A binder for this site on a TfoX/Sxy family protein has to cover exposed methionines and aromatic rings while living among the arginines and lysines around them. Part of that surface lies on strands and part on loops, so hydrophobic fit and charge must be settled together.

The target sequence was: MPRDPDAFSPGLVAALRHALDSRSDVEERQMFGCLCFMVDAKICLGVKREELLVRLPPARHDEFAEQPGVRELSPQGGMQGYFFIEPDGYARREQWEFWLGEALAYNPQARASPKRKPRAVRIDSED

The starting design, a 65-residue helical minibinder, was: NRDIEKLREAAEENPEYGDDLRRVIRIAEEKGSPSVLEEAAEIAGGDYGRDYLILFISSFLEKNQ

Computed backbone of the complex, before any changes:
Amino acid sequence: MPRDPDAFSPGLVAALRHALDSRSDVEERQMFGCLCFMVDAKICLGVKREELLVRLPPARHDEFAEQPGVRELSPQGGMQGYFFIEPDGYARREQWEFWLGEALAYNPQARASPKRKPRAVRIDSED
Amino acid sequence: NRDIEKLREAAEENPEYGDDLRRVIRIAEEKGSPSVLEEAAEIAGGDYGRDYLILFISSFLEKNQ
């Protein structure tokens, strides 16, 4: 039978839900082909097909890029600290714990998105 | 024009994806496709705008090589 090539890995989703189930600050959002786990209202972890999405410190980008099964979120390599991890890169318990530990450790330092800006004041009435 | 200016400011303010966002702008300009820039600007201005924009840029660049 043909598999849906865009389906999220059920095992990966279940593993992330289990890893995060003790937290009260997690929200799941599906967008642009990813199921994202927002932690403290900031992207932290996610799933794209079989790949694990991680948000890590940009200053250590090159260190993370050396790990097995890593590809950058940007095809051109511009998004520092954002990676997709192929199954071979998270299949072992030590690998899994590394990626989740690093992403969760970075999350408090991660830059939050700004709240929605009022549009009516700065655009239509001020010229 | 305002959308491009806003997006270029976002690229300057956000080194994590700034180069990729400038590439999205360049592709949209080359193809004459202002709707991509309108969508990107709307995403950037909404809830979780930076995070959603990062994922939008990633998805767009994968589809447009």
């Amino acid at each position: 039978m043909p598999r849906d090539p865009d389906a999220f890995s059920p095992g990966l989703v279940a593993a992330l839900r289990h890893a995060l189930d003790s937290r009260s600050d997690v929200e799941e959002r599906q967008m642009f082909g990813c199921l994202c786990f927002m932690v403290d209202a900031k992207i932290c972890l996610g799933v794209k097909r079989e790949e694990l999405l991680v948000r890590l410190p940009p200053a250590r980008h090159d260190e993370f890029a050396e790990q097995p099964g890593v590809r950058e979120l940007s095809p051109q390599g511009g998004m520092q600290g954002y990676f997709f991890i192929e199954p071979d890169g998270y299949a072992r318990r030590e690998q899994w714990e590394f990626w989740l530990g690093e992403a969760l450790a970075y999350n408090p330092q991660a830059r939050a998105s700004p709240k929605r800006k009022p549009r009516a004041v700065r655009i239509d009435s001020e010229d | 024009n305002r959308d491009i200016e806003k997006l270029r400011e976002a690229a300057e303010e956000n080194p994590e994806y700034g180069d990729d966002l400038r590439r999205v702008i360049r592709i949209a300009e080359e193809k004459g496709s202002p709707s991509v820039l309108e969508e990107a600007a709307e995403i950037a201005g909404g809830d979780y705008g930076r995070d959603y924009l990062i994922l939008f840029i990633s998805s767009f660049l994968e589809k447009n090589q």

Every structure and outcome here was computed, and none has been checked by experiment. The binder laid its fourth helix across the site, supported by its second and third helices and nearby loops. Edits always refer to binder residues.

The first round made Y17->F/F56->Y. Y17, in a loop, had rested on target M79, and F56, in the fourth helix, on target F32. Predicted affinity rose, and both edits were kept. Each ring held its partner, although binder L55 lost touch with target I43. The contacts did not explain the gain.

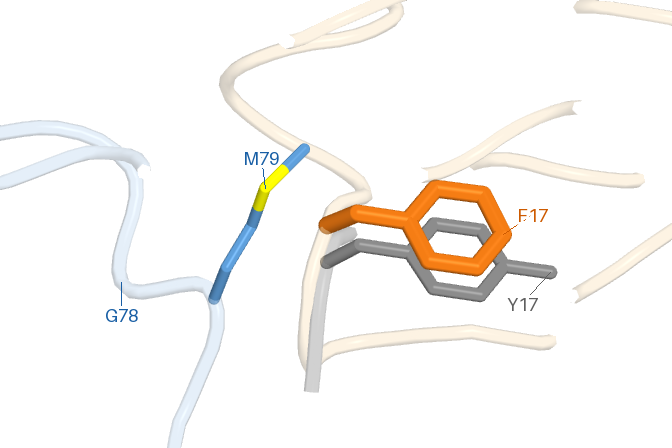
Y17->F beside target G78 and M79, with the old side chain gray, the new one orange and target residues blue, as in all close-ups. Each close-up shows one of several predicted models, with close polar atoms joined by dashes; the text follows the consensus of the predictions, so the two can differ.

Next came L55->G/Y56->R in the fourth helix, where L55 had lain against target M31, F32 and C34, and Y56 against F32. Modeled binding was far worse. The binder moved to another pose, with the edited residues only grazing the target around G11. Stripping out a leucine and putting a charge beside it probably removed the hydrophobic anchor.

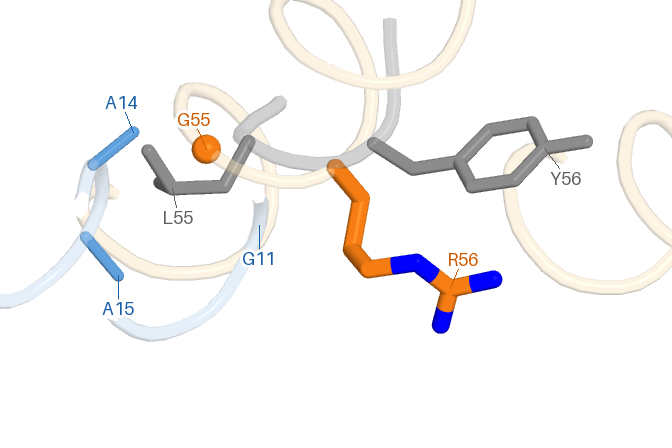
L55->G/Y56->R in superimposed models, with target G11, A14 and A15.

Round three tried E13->W/E62->I. E13, in the first helix, had brushed target R111, while E62, late in the fourth, had paired with target K48. This binder was expected to bind much less avidly than the best design so far, and it had no reliable placement. Removing acids from beside basic residues was a plausible cause.

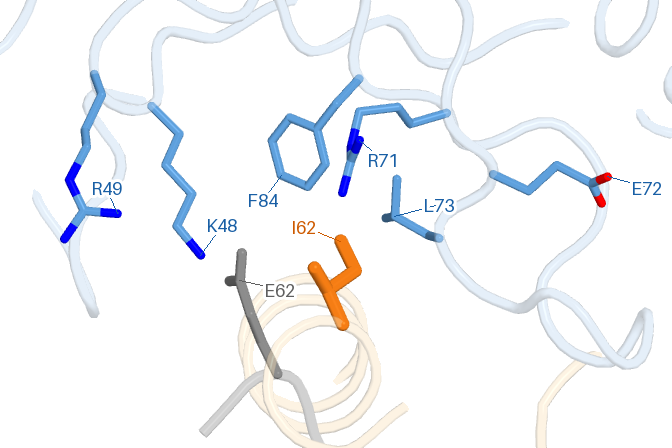
E62->I near target K48, R71 and L73.

In round four, D47->E/L55->I altered a loop aspartate that skimmed target R116 and the leucine on target M31, F32 and C34. Predicted binding improved, and the pair was carried forward. E47 formed a salt bridge with target R29, presumably through its longer reach. The branched I55 kept the leucine's partners and added target C36 and I43. Either change could have supplied the gain.

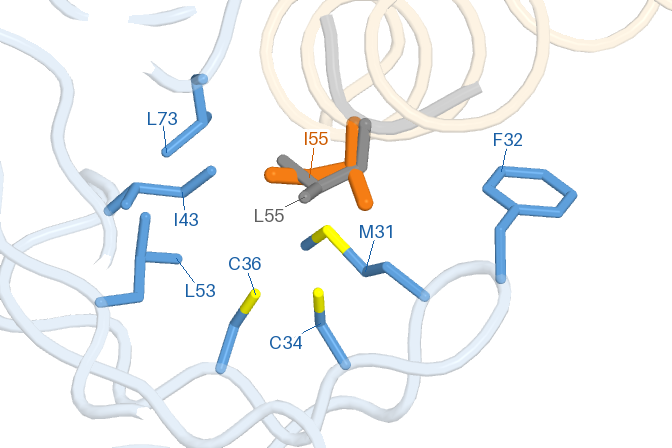
L55->I among target M31, F32, C34, C36 and I43.

Y56->Q/S58->R followed. Y56 had covered target F32, and S58, on the same helix, had nestled against target L73 and hydrogen-bonded to its backbone. The modeled interaction lost much of its strength, and no dependable pose emerged. Glutamine offers no ring to F32, and arginine was probably too large for the serine's place.

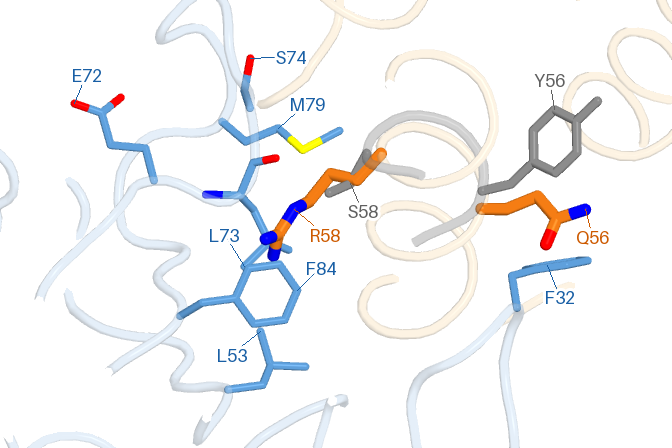
Y56->Q/S58->R overlaid on the preceding pose, near target F32, L73 and M79.

Round six made A44->G/I55->M. A44, in the third helix, had no lasting target contact, whereas I55 filled the patch around target M31. The model suggested essentially unchanged binding, and the edits were not retained. G44 grazed target R122, and M55 traded target F32 and C36 for L53 and L73. The patch seemed to accept differently shaped aliphatic chains.

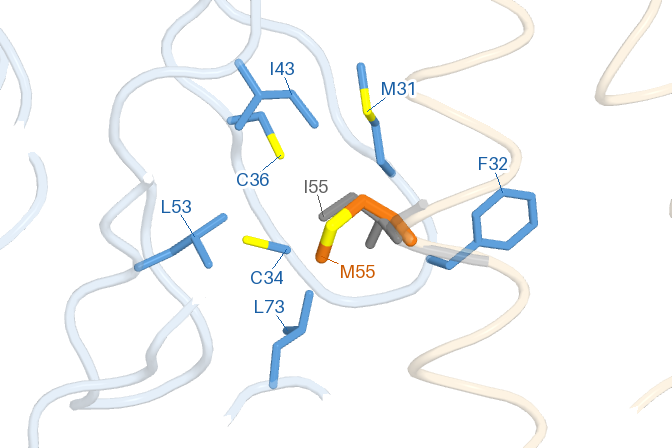
I55->M with target M31, C34, I43, L53 and L73.

The seventh round tested Y52->W/E62->Y, both in the fourth helix. Y52 had lain on target M31 and F32, and E62 had bridged to target K48 and R71. Predicted affinity fell. W52 left F32 for target R29, Q30 and C36, and binder I55 lost M31. Y62 hydrogen-bonded to R71 and the target E72 backbone and touched P75, but these neutral contacts may not have repaid the salt bridges.

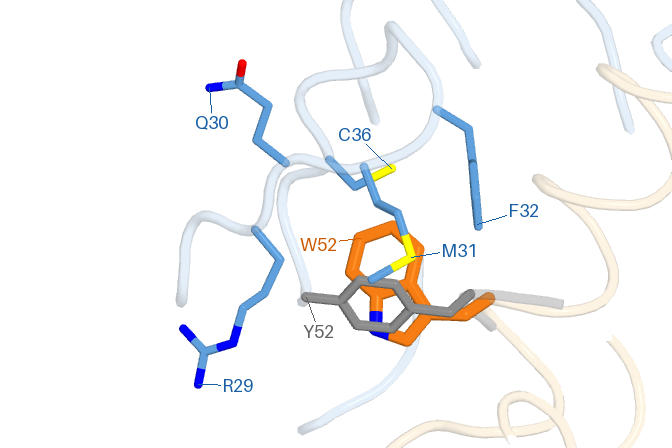
Y52->W beside target R29, Q30, M31, F32 and C36.

Then came E16->Q/D51->L. The loop residue E16 had paired with target R55 and hydrogen-bonded to Y82, while D51, in the fourth helix, sat against target M38 and I43. Computed binding was much poorer, with no convincing arrangement of the chains. Both edits removed negative charge near target R55, which may have left that arginine without a partner.

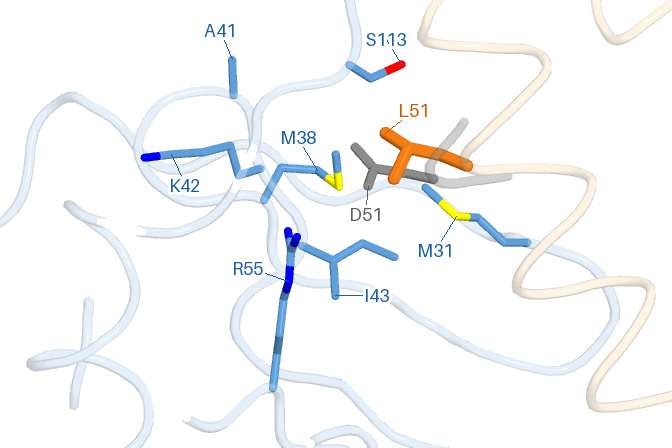
D51->L overlaid on the preceding pose, among target M38, I43 and R55.

Round nine introduced E16->W/D20->W. E16 had engaged target R55 and Y82, and D20, in the second helix, had hydrogen-bonded to target S74 and touched M79. The variant was predicted to bind far less avidly than the best design so far and could not be placed with confidence. Bulky indoles likely crowded the target's M79 loop while giving up the acids' polar bonds.

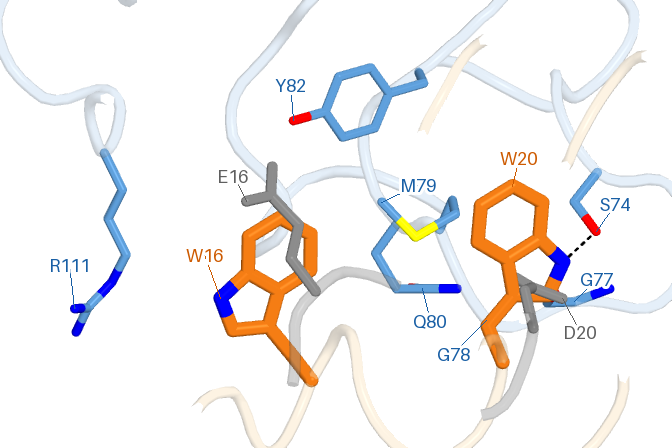
E16->W/D20->W near target S74, M79, Q80 and Y82.

E13->W/D51->I again changed the glutamate at the edge of target R111, now with the aspartate against target M38 and I43. Predicted binding dropped sharply, and the pose was unresolved. Hydrophobic neighbors evidently did not guarantee that position 51 would take a hydrophobic residue, though E13->W, shared with round three, could also have been responsible.

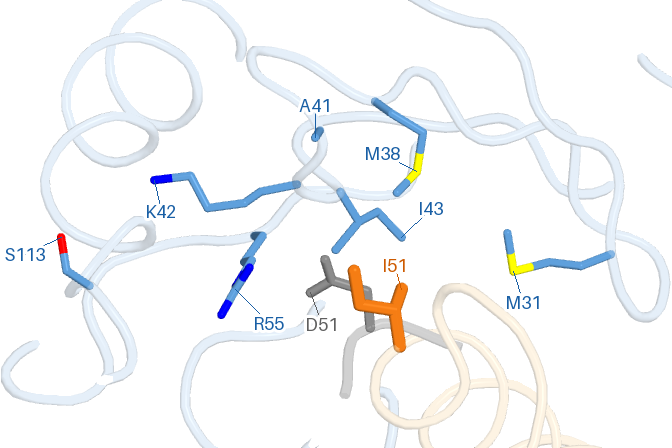
D51->I among target M38, I43 and R55.

Round eleven paired E16->Q/R50->L. E16 had bound target R55 and Y82. R50, in the fourth helix, had leaned on target R111 and S113, close to the like charges of R55 and R111. The modeled interaction kept about the same strength, and the edits were not adopted. Q16 touched target Y82 and bonded to the Q80 backbone, L50 kept the backbone hydrogen bond to S113 and reached P114, and binder D51 took over R55. Relief of repulsion may have offset the lost E16 bridge. This cast suspicion on D51->L in round eight.

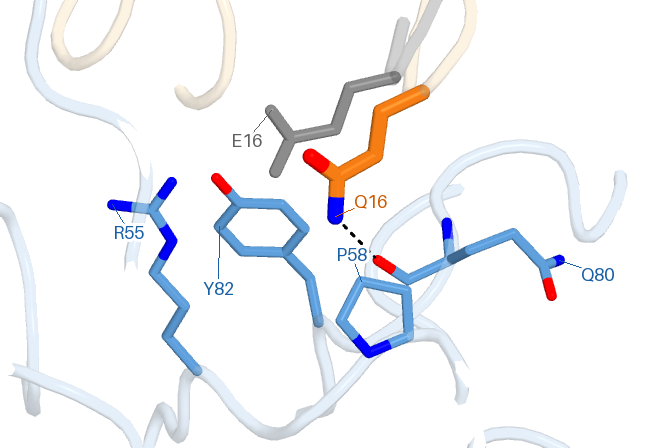
E16->Q with target R55, Q80 and Y82.

Round twelve made E12->D/A44->F, in the first and third helices, where neither residue had a persistent target contact. The modeled complex suggested tighter binding, and both edits joined the best design so far. D12 remained clear of the target and F44 merely brushed target R116, but binder D51 gained a salt bridge with target R55. Any benefit was probably indirect, perhaps a better seating of the helices.

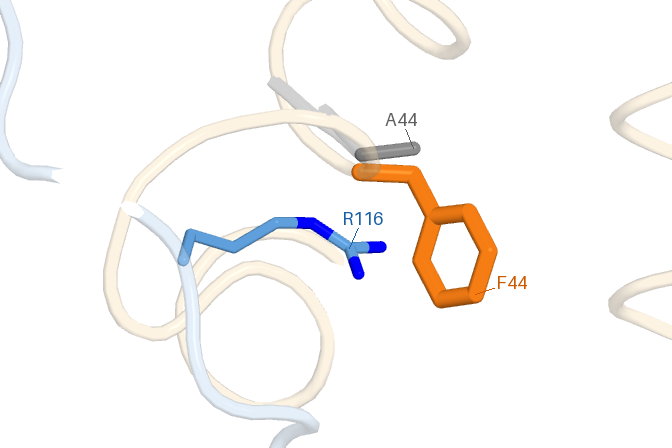
A44->F beside target R116.

D51->E/I54->Q came next. D51 had touched target M38 and I43 and paired with R55, while I54, a turn further along, lay on target M79 and Y82. A great deal of predicted affinity was lost. E51 kept I43 but bonded to target S113 instead of R55, Q54 kept only M79, and binder E16 let go of R55 and Y82. Even with the charge preserved, the longer acid and the polar replacement for isoleucine apparently unsettled this network.

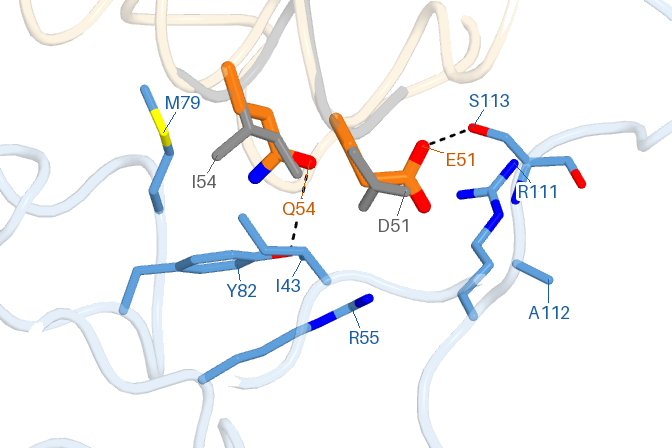
D51->E/I54->Q with target R55, M79, Y82 and S113.

In round fourteen, N14->R/L61->V replaced a loop asparagine hydrogen-bonded to target R111 and a fourth-helix leucine resting on target P75. Modeled binding was far weaker. R14 put a positive charge beside R111, the shorter V61 no longer reached P75, and binder E16 again lost target R55 and Y82. Repulsion and lost packing could both have contributed.

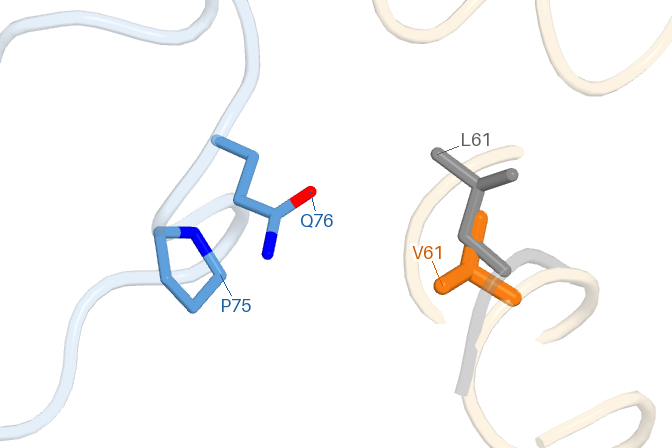
L61->V near target P75 and Q76.

Round fifteen tried E16->L/R50->L. E16 had held target R55 and Y82, and R50 had run along target R111, S113 and P114. This binder was expected to bind much less avidly than the best design so far, and it found no trustworthy pose. R50->L had been tolerated alongside Q16, albeit in an earlier design, so the likelier problem was a residue at 16 unable to hydrogen-bond.

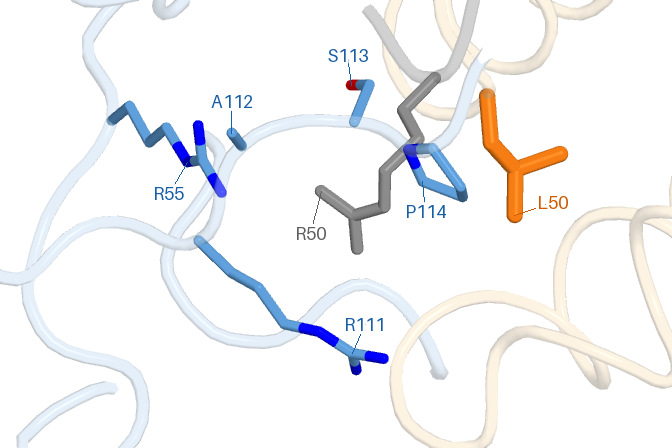
R50->L near target R55, R111, S113 and P114.

F17->W/G45->Y enlarged the ring on target M79 and the third-helix glycine whose backbone bonded to target R116. Predicted binding was reduced. W17 stayed on M79, but Y45 only skimmed R116, and binder E16 lost target R55 and Y82. Added bulk at either position may have nudged the binder out of register.

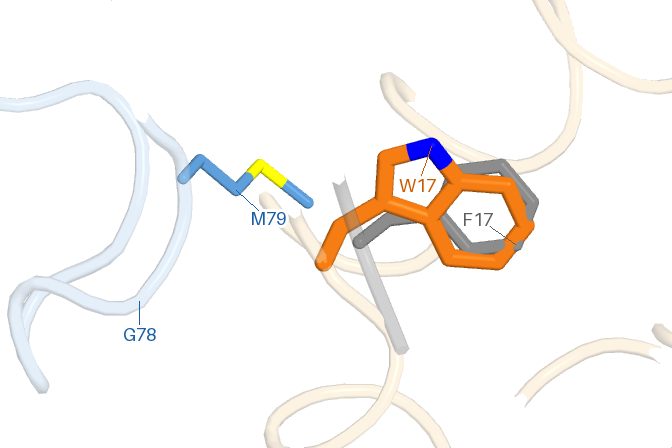
F17->W beside target G78 and M79.

Round seventeen combined Y52->W/S58->V. Y52 had covered target M31 and F32, and S58 had bonded to the target L73 backbone. The computed interaction weakened greatly. W52 retained both partners this time, and V58 touched target L73 and M79 but had no hydroxyl for the hydrogen bond. Binder E47 also lost its bridge to target R29. The drop exceeded that with W52 in round seven, hinting that the serine mattered.

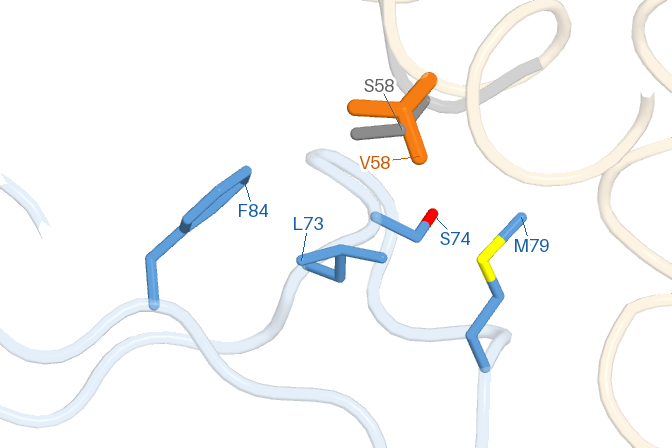
S58->V with target L73, S74, M79 and F84.

Round eighteen made G46->E/Y52->F. G46, in the loop before the fourth helix, had passed lightly by target R116 and R119, and Y52 had rested on target M31 and F32. The model suggested much looser binding. E46 gained no salt bridge, and F52 slid from F32 toward target R29. The loop may have needed glycine's flexibility, but the contacts did not account for so large a loss.

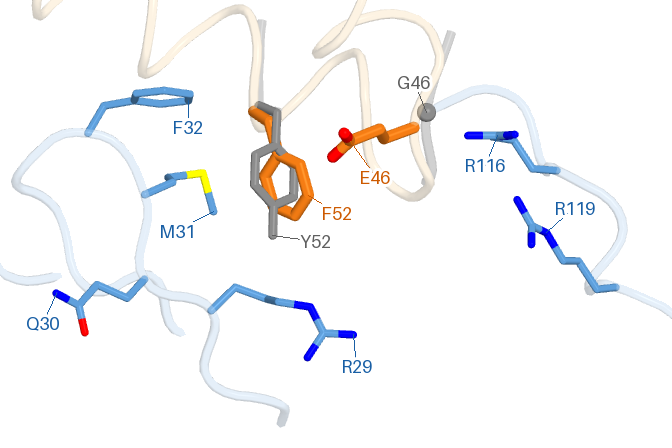
G46->E/Y52->F with target R29, M31, F32, R116 and R119.

The best design overall came from round twelve and carried E12->D/Y17->F/A44->F/D47->E/L55->I/F56->Y. It had a confidently modeled interface and was predicted to bind far better than the starting design.

Its sequence was: NRDIEKLREAADENPEFGDDLRRVIRIAEEKGSPSVLEEAAEIFGGEYGRDYLIIYISSFLEKNQ

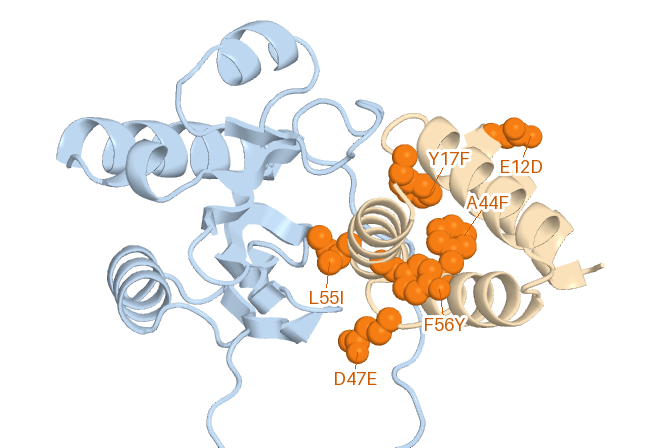
The final complex, with the target pale blue, the binder pale orange and side chains that differ from the start as orange spheres.

Edits came in pairs, so preferences at single positions remain inferences. The predictions favored a hydrophobic face on the binder's fourth helix: isoleucine or methionine at 55 in the target's M31 patch, tyrosines at 52 and 56 by target F32, I54 on target M79 and Y82, and L61 on target P75. Binder F17 added cover for M79, and a small hydroxyl at 58 suited the target L73 backbone.

Around that face, they favored acids opposite the target's basic residues: binder E47 for R29, D51 and E16 for R55, and E62 for K48 and R71. Aspartate specifically was preferred at 51, whereas 16 tolerated glutamine when 50 was leucine. The models argued against shrinking or polarizing the hydrophobic core, replacing interface acids with large hydrophobic residues, adding positive charge beside target R111, and putting side chains on binder G45 and G46.